The target was Centromere protein M from Sauria, possibly a single domain of it.

Target sequence: AASRPYANEGPAPGGRARGGAGPERAPCRPQLVGADGSAQQRLAEAVLREPKEFKISIHLAASLPLPAERDHLRPRIDLIVFIIDIKSKYSLKNVEASLAHVDASFFLGKVCFLVTGVGRVNNCSIEMNAIWKLRDTYCSPVLLCELESEKIQATTAQRLLQMLQICAGHVPGVSALTFGSLMRSSADD

Starting binder sequence: MKFEPITLENIDKFGRKFKKKPALIEILKKVLKEKPDIKAFISKDGKYLYIYDGNDKRIIPLE

This is the structural model for those sequences.
């Protein structure tokens, strides 16, 4: 089925909020891609529940490319998370096919693979070898996650929020001003 | 601290800096060919690749 973006930005539930203080930044926009809509939805909900000090707009897709009508309306995406069930050959093939439609510039730090089902695959070394090949081919990190556990969901969501901050330019110790200054100093001194 | 620009003309001189991530230099070559407005820089210590495309800024560790 065709994916739908969440219309709502996730608040920081119960955590420290910065309501009314300072100018707000544009939302960070992850896109979750995977054939299992239930896994996507559980992960999206976990990300929205986690405390965060920035706005987020989560976009879901079963596969890429998006339907043509939605493709030209697609907002800028900061991070693509490919969700793979290690026990499903269809899940892996769906992601592999989707990767062919990803702009090459995303593989410069804006993609990660989230792999589920690892604890239920006794001989996962063969299936994991395919995963490690994706990691190496696309220079993109792999996260291993079981989405049935709320604790593991929260830990995974926290990790994704950290990656999203990096992808959106919020890397600790490096700022947009610092990056711009470094570009000017490399030009001519 | 200084940064050195990476272009299609000079990218091969940085091959040793990409030794731990060999697919990355090939991805970067493809991106630079397809998107001439993208600017890439490497830190003098060789630890970071910086990418700027006018709107997005990215920092990719090379080690």

All structures and binding effects described here were predicted by computation, and none is an experimental finding.

## Design 1: Pro5Phe and Glu63Gln

The starting binder served as the template. Neither its Pro5, in the first strand, nor its terminal Glu63 touched the target consistently. The predicted effect of Pro5Phe with Glu63Gln was weaker binding. Phe5 reached target Ser186, and binder Lys39 met target Met183, but these additions evidently did not compensate for the substitutions.

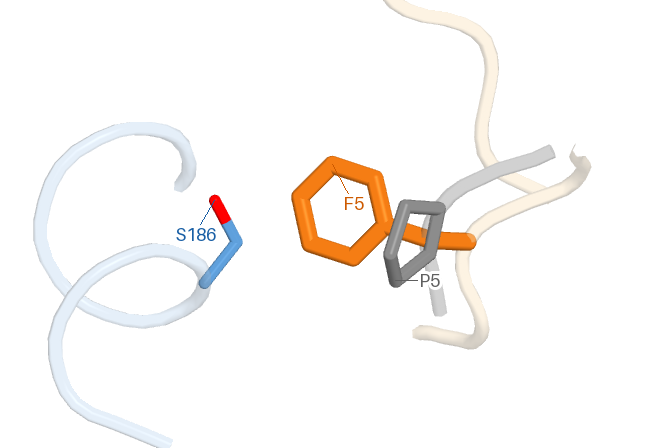
Pro5Phe beside target Ser186, with the old side chain gray, the new one orange and target residues blue. These views use one predicted model apiece and draw its polar contacts as dashes; only those that persist from model to model count as bonds in the text.

## Design 2: Met1Arg and Ile60Thr

Binder Met1 grazed target Ser185, while Ile60, in the fourth strand, rested against target Leu108. With Met1Arg and Ile60Thr, the computed verdict was that binding worsened. Arg1 made no lasting contact, and Thr60 traded the packing for a hydrogen bond to the Leu108 backbone. A small polar residue may have been a poor substitute for hydrocarbon against a leucine.

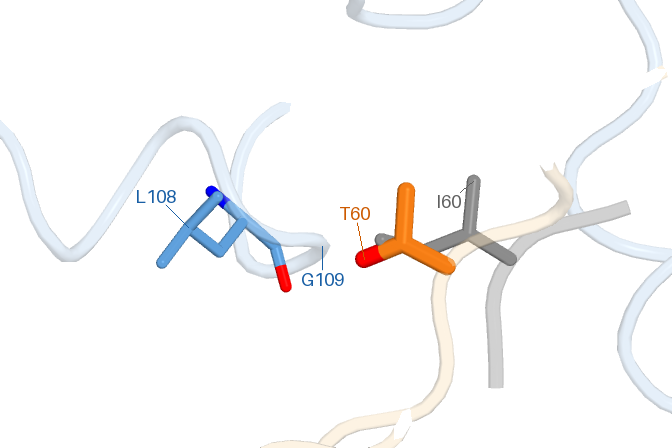
Ile60Thr with target Leu108 and Gly109.

## Design 3: Ile27Lys and Lys35Glu

Ile27, in the binder's second helix, lay against target Phe107, Leu108 and Tyr138. Binder Lys35, in the following loop, formed a salt bridge with target Asp103 and touched Ser105. Ile27Lys with Lys35Glu rendered the binder far less sticky in the model, and no reliable pose emerged. Either mutation could have been responsible, since one put a charge into a hydrophobic patch and the other set an acid opposite an acid.

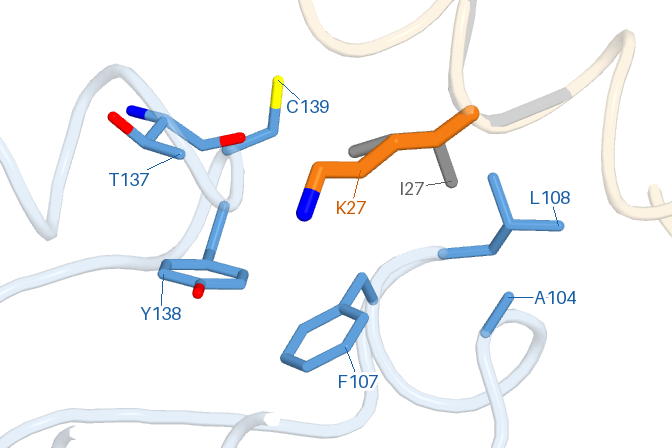
Ile27Lys, laid onto the template's pose, near target Phe107, Leu108 and Tyr138.

## Design 4: Leu24Phe and Asp56Leu

Leu24, in the binder's second helix, touched target Cys139, and the binder's loop residue Asp56 formed salt bridges with target Arg76 and Lys110. Predicted engagement by the Leu24Phe, Asp56Leu variant stayed about the same, so the template was kept.

The pose shifted. Phe24 spread across target Leu108, Tyr138 and Cys139, and binder Lys21 paired with target Asp136. Meanwhile Leu56 gave up the salt bridges, binder Ile27 left Leu108, and binder Arg58 lost its hydrogen bond to the target's Ser105 backbone. Gains and losses may have cancelled.

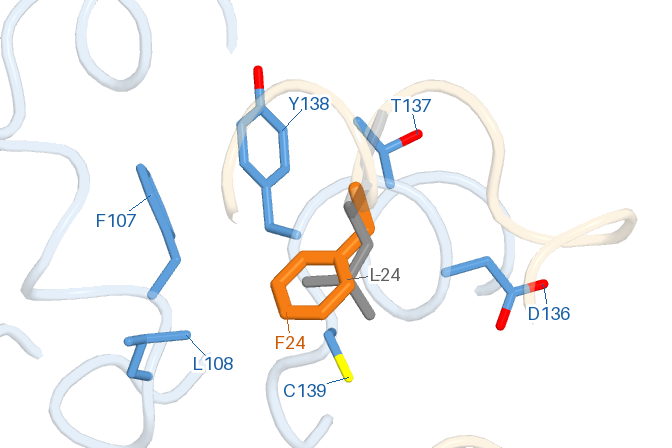
Leu24Phe near target Leu108, Tyr138 and Cys139, with the old binder laid onto the new pose.

## Design 5: Ile27Val and Asp56Pro

Binder Ile27 sat on the target's hydrophobic patch, and binder Asp56 paired with target Arg76 and Lys110. Carrying Ile27Val and Asp56Pro, the design was predicted to be a much weaker binder than the template. It could not be placed with confidence. Valine may have underfilled the patch, or proline may have distorted the loop as well as removing its charge.

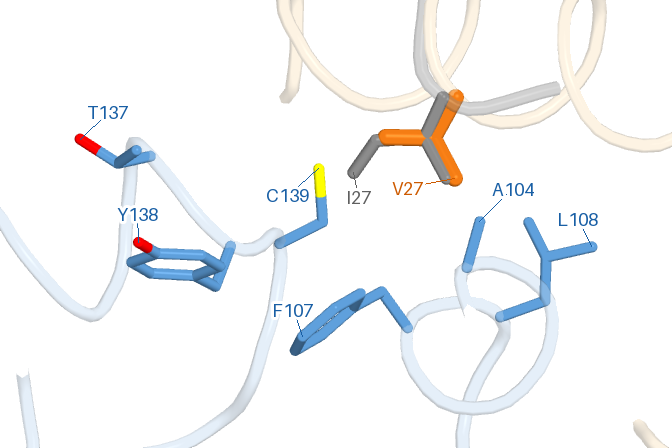
Ile27Val near target Phe107, Leu108 and Tyr138.

## Design 6: Val31Asn and Ile38Leu

Val31, in the binder's second helix, nestled against target Ala104, Ser105 and Leu108, while the binder's loop residue Ile38 brushed Ser105. The predicted effect of Val31Asn with Ile38Leu was weaker binding. Asn31 hydrogen-bonded to the backbone of Ala104 and Ser105, and Leu38 only skimmed Leu108. The new bonds may not have repaid the cost of taking an amide out of water.

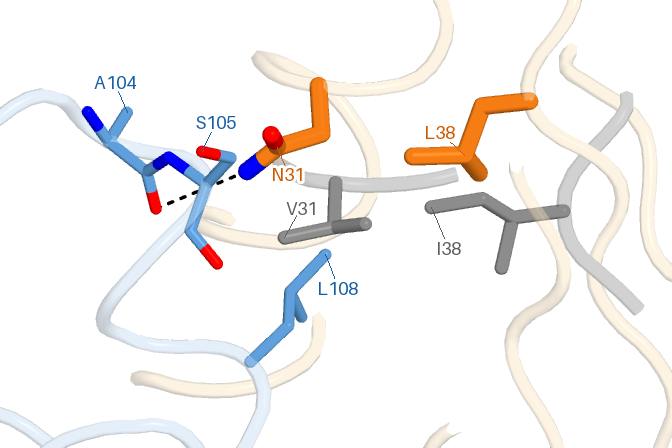
Val31Asn and Ile38Leu with target Ala104, Ser105 and Leu108.

## Design 7: Leu28Phe and Arg58His

Leu28, in the binder's second helix, made only glancing contact with target Leu108. Arg58, in its fourth strand, lay along target Leu108 and Lys110 and hydrogen-bonded to the Ser105 backbone. For Leu28Phe with Arg58His, the modelled verdict was much worse binding, without a dependable pose. Histidine probably lacked arginine's reach, although the larger Phe28 might also have crowded the helix.

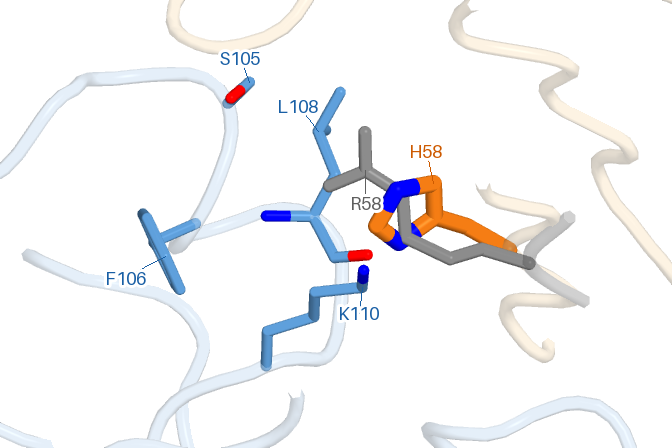
Arg58His, laid onto the template's pose, near target Ser105, Leu108 and Lys110.

## Design 8: Leu28Ala and Lys35Tyr

Binder Leu28 lay at the fringe of target Leu108, and binder Lys35 paired with target Asp103. Leu28Ala with Lys35Tyr was predicted to make the binder far less sticky. The model settled on no trustworthy arrangement. Tyrosine could not keep the salt bridge, and alanine may have removed support within the binder's own fold.

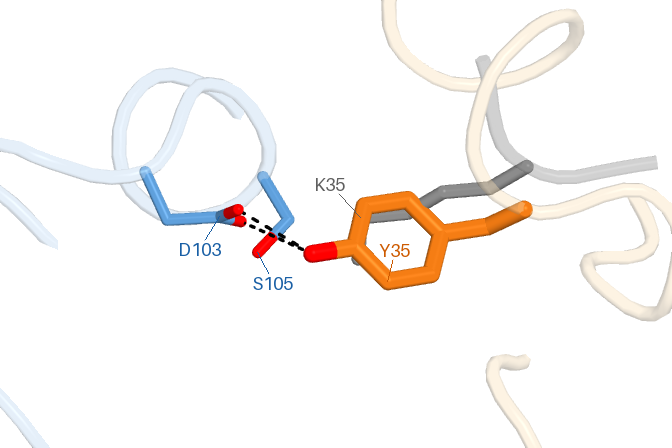
Lys35Tyr with target Asp103 and Ser105.

## Design 9: Phe3Val and Lys35His

Phe3, in the binder's first strand, leaned on target Leu182, while binder Lys35 contacted target Asp103 and Ser105. Computed engagement by the Phe3Val, Lys35His variant intensified, and it became the template.

Val3 had no regular partner on the target, and His35 both lay against Asp103 and hydrogen-bonded to it. A compact ring may have suited this site better than a flexible lysine, though the mutations were not tested separately. Neither the Leu182 contact nor the lysine's salt bridge appeared essential.

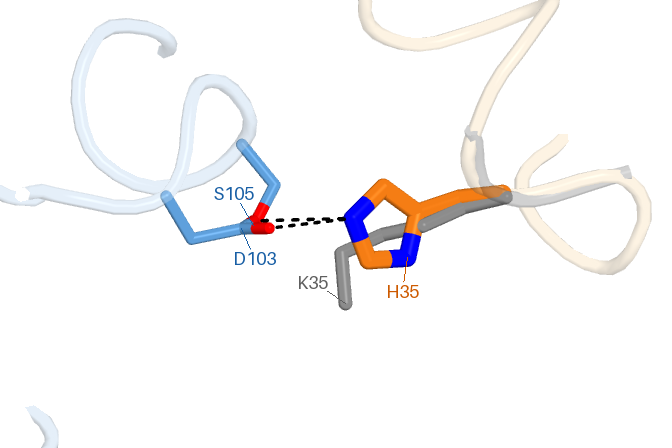
Lys35His near target Asp103 and Ser105, with the old binder laid onto the new pose.

## Design 10: His35Gln and Asp56Tyr

Binder His35 hydrogen-bonded to target Asp103, and binder Asp56 still bridged to target Arg76 and Lys110. With His35Gln and Asp56Tyr, the design was expected to bind far more weakly than the template, and its position was uncertain. Both polar attachments had been altered at once. Since design 4 had tolerated losing Asp56, lost charge alone was an incomplete explanation; tyrosine's bulk or the loss of histidine may have contributed.

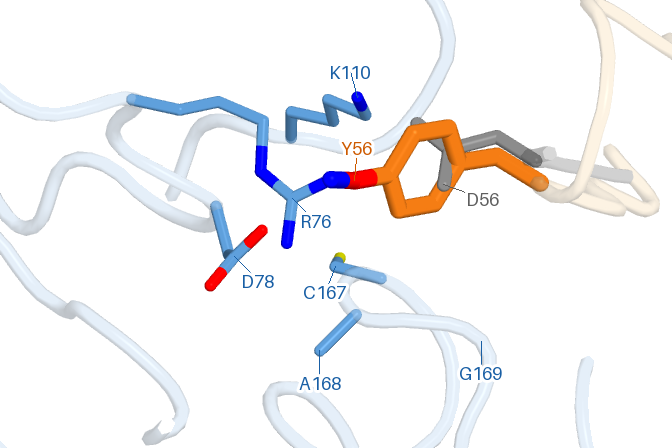
Asp56Tyr near target Arg76, Asp78 and Lys110.

## Design 11: Thr7Lys and Ile60Leu

Thr7, in a binder loop, had no persistent target contact, and binder Ile60 touched target Leu108. The predicted effect of Thr7Lys with Ile60Leu was stronger binding, and this design became the template.

Lys7 also stayed off the target, whereas Leu60 kept Leu108 and added target Phe179. Leucine branches farther from the backbone than isoleucine, which plausibly let it span both hydrophobic residues. An indirect contribution from Lys7 could not be excluded.

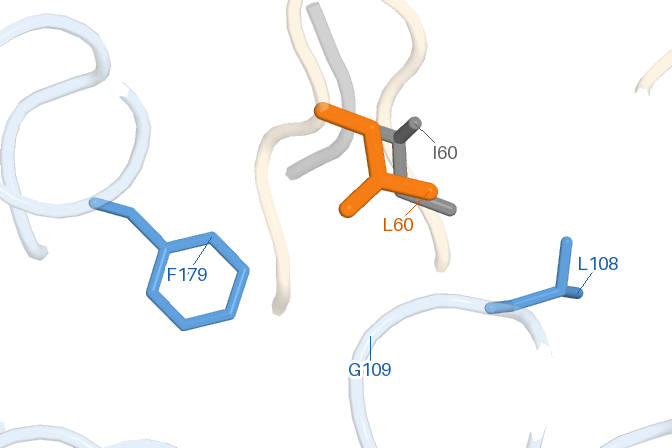
Ile60Leu with target Leu108, Gly109 and Phe179.

## Design 12: Pro5Phe and Tyr52Glu

Binder Pro5 made no stable target contact. Nor, in this template, did Tyr52 of the third strand, although it had touched target Phe179 at the start. For Pro5Phe with Tyr52Glu, the computed verdict was that binding worsened sharply. Neither new residue engaged the target, and binder Leu28 gained contact with target Leu108. The contacts did not explain the loss, which may have arisen within the binder's sheet.

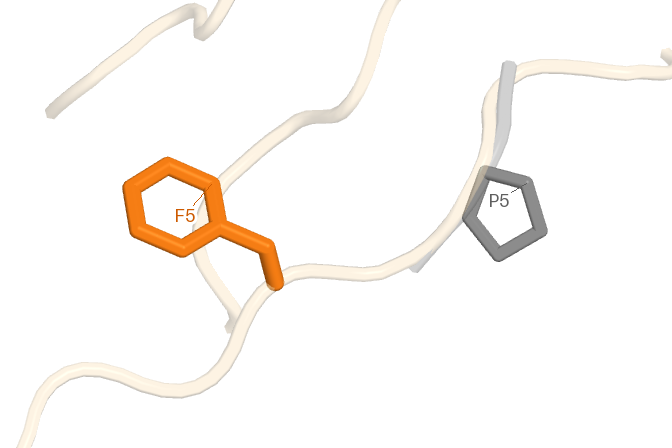
Pro5Phe, with the old binder laid onto the new pose and no target residue close enough to draw.

## Design 13: Gly15Lys and Ile51Val

Gly15, in the binder's first helix, was not in regular contact with the target, while Ile51, in its third strand, pressed on target Leu108. Gly15Lys with Ile51Val left the binder much less sticky in the prediction. Val51 still touched Leu108 and Lys15 found no partner, so the contacts offered no clear cause. Looser packing around the shorter valine, or crowding where glycine had been, was possible.

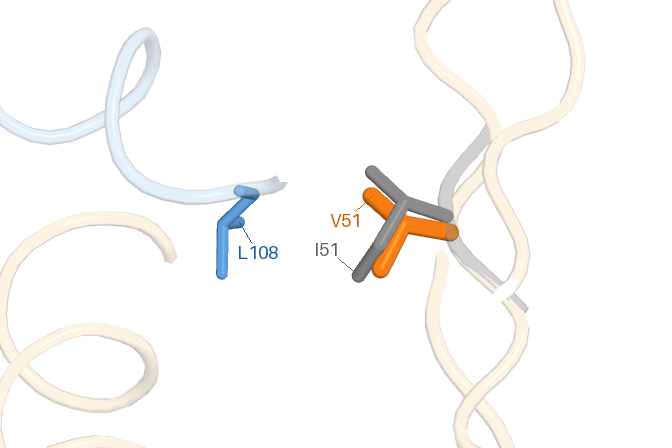
Ile51Val beside target Leu108.

## Design 14: Ala23His and Arg58Gln

Ala23, in the binder's second helix, sat against target Thr137. Binder Arg58 now hydrogen-bonded to the target's Leu108 backbone and lay along Lys110 despite their like charges. Modelled engagement by the Ala23His, Arg58Gln variant waned steeply, and no credible pose was found. Histidine may have been too large beside Thr137, or glutamine, like histidine in design 7, too short to replace arginine.

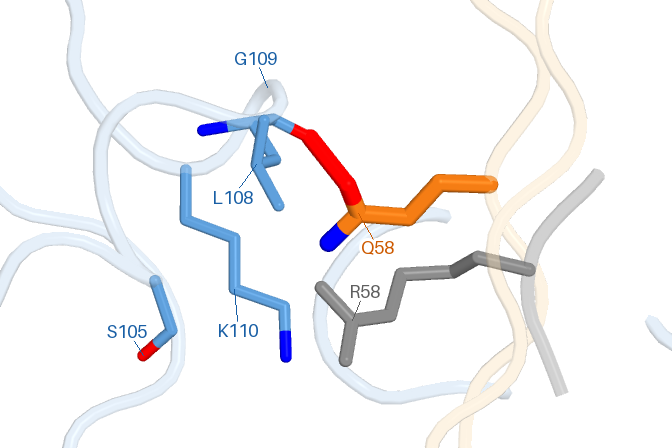
Arg58Gln near target Ser105, Leu108, Gly109 and Lys110.

## Design 15: Val31Leu and Leu60Trp

Binder Val31 fitted against target Ala104, Ser105 and Leu108, and binder Leu60 spanned target Leu108 and Phe179. Bearing Val31Leu and Leu60Trp, the design was predicted to be a far weaker binder than the template. Its placement remained unresolved. Both mutations added bulk around Leu108, suggesting that the surfaces could no longer close together.

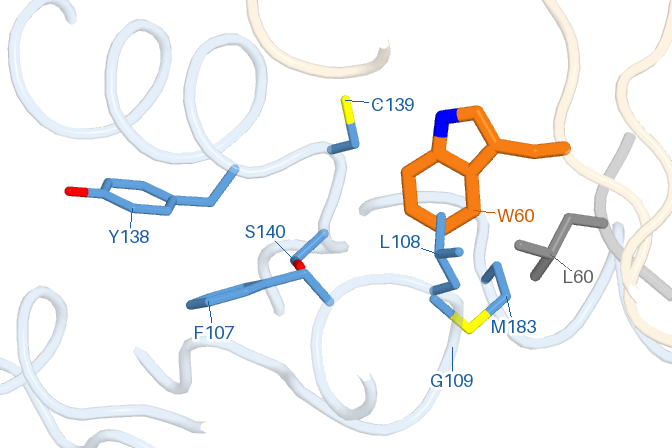
Leu60Trp near target Phe107, Leu108, Gly109 and Met183.

## Design 16: Asn55His and Leu60Tyr

Asn55, in a binder loop, had no consistent target partner, and binder Leu60 lay on target Leu108 and Phe179. The expected effect of Asn55His with Leu60Tyr was much weaker binding.

His55 just reached target Arg76. Tyr60 touched target Leu108 and Gly109 and hydrogen-bonded to the Cys139 backbone, but it missed Phe179, and binder Arg58 lost its bond to the Leu108 backbone. As with tryptophan, a large ring may have fitted poorly here.

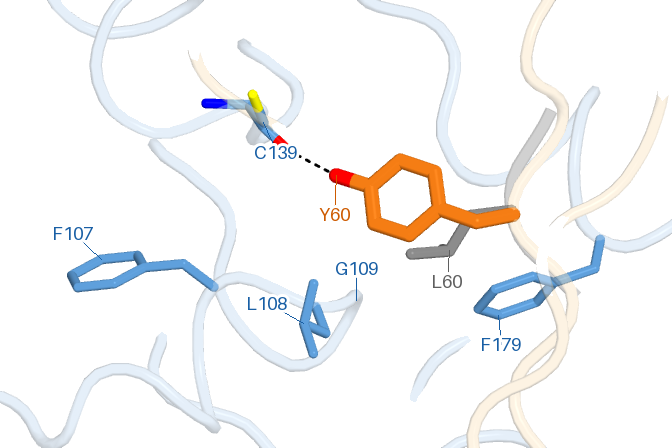
Leu60Tyr near target Leu108, Gly109, Cys139 and Phe179.

## The resulting binder

Design 11 was the best overall, carrying Phe3Val, Thr7Lys, Lys35His and Ile60Leu. It was predicted to bind far better than the starting binder, with a confidently modelled interface.

Final binder sequence: MKVEPIKLENIDKFGRKFKKKPALIEILKKVLKEHPDIKAFISKDGKYLYIYDGNDKRILPLE

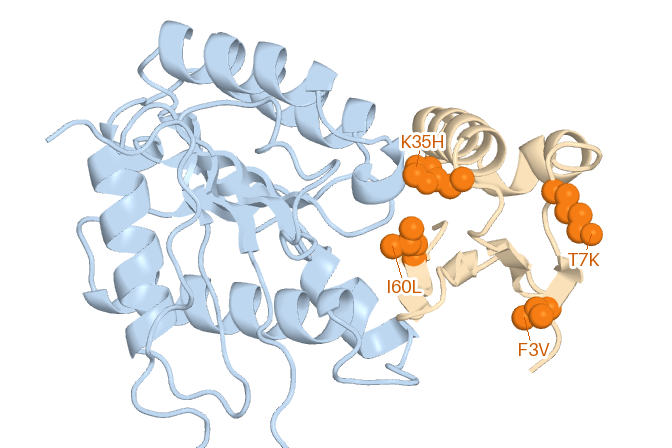
The whole final complex, with the target pale blue, the binder pale orange and the side chains that differ from the start as orange spheres.

## What the predictions favored

The predictions favored medium-sized aliphatic side chains around target Leu108. Binder Ile27, Val31, Ile51 and Leu60 surrounded it, with Ile27 also covering target Phe107, Tyr138 and Cys139, and Leu60 extending to target Phe179. Alongside them, binder Ala23 met target Thr137, and binder Leu24 met Cys139, where phenylalanine was tolerated in a shifted pose.

At the polar edges, the preferred binder had His35 facing target Asp103 and a long Arg58 reaching the Leu108 backbone. Its Asp53 and Asp56 complemented target Lys110, and Asp56 also paired with target Arg76, although that aspartate was dispensable in one design.

Because mutations came in pairs, the cautions about single positions remained inferences. The predictions disfavored polar replacements at binder positions 27, 31 and 60, even where they added hydrogen bonds, as well as shortening Ile27, Ile51 or Arg58 and enlarging Ala23 or Val31. They also argued against replacing Leu28, placing glutamate, tyrosine or glutamine at position 35, or putting a large aromatic ring at position 60.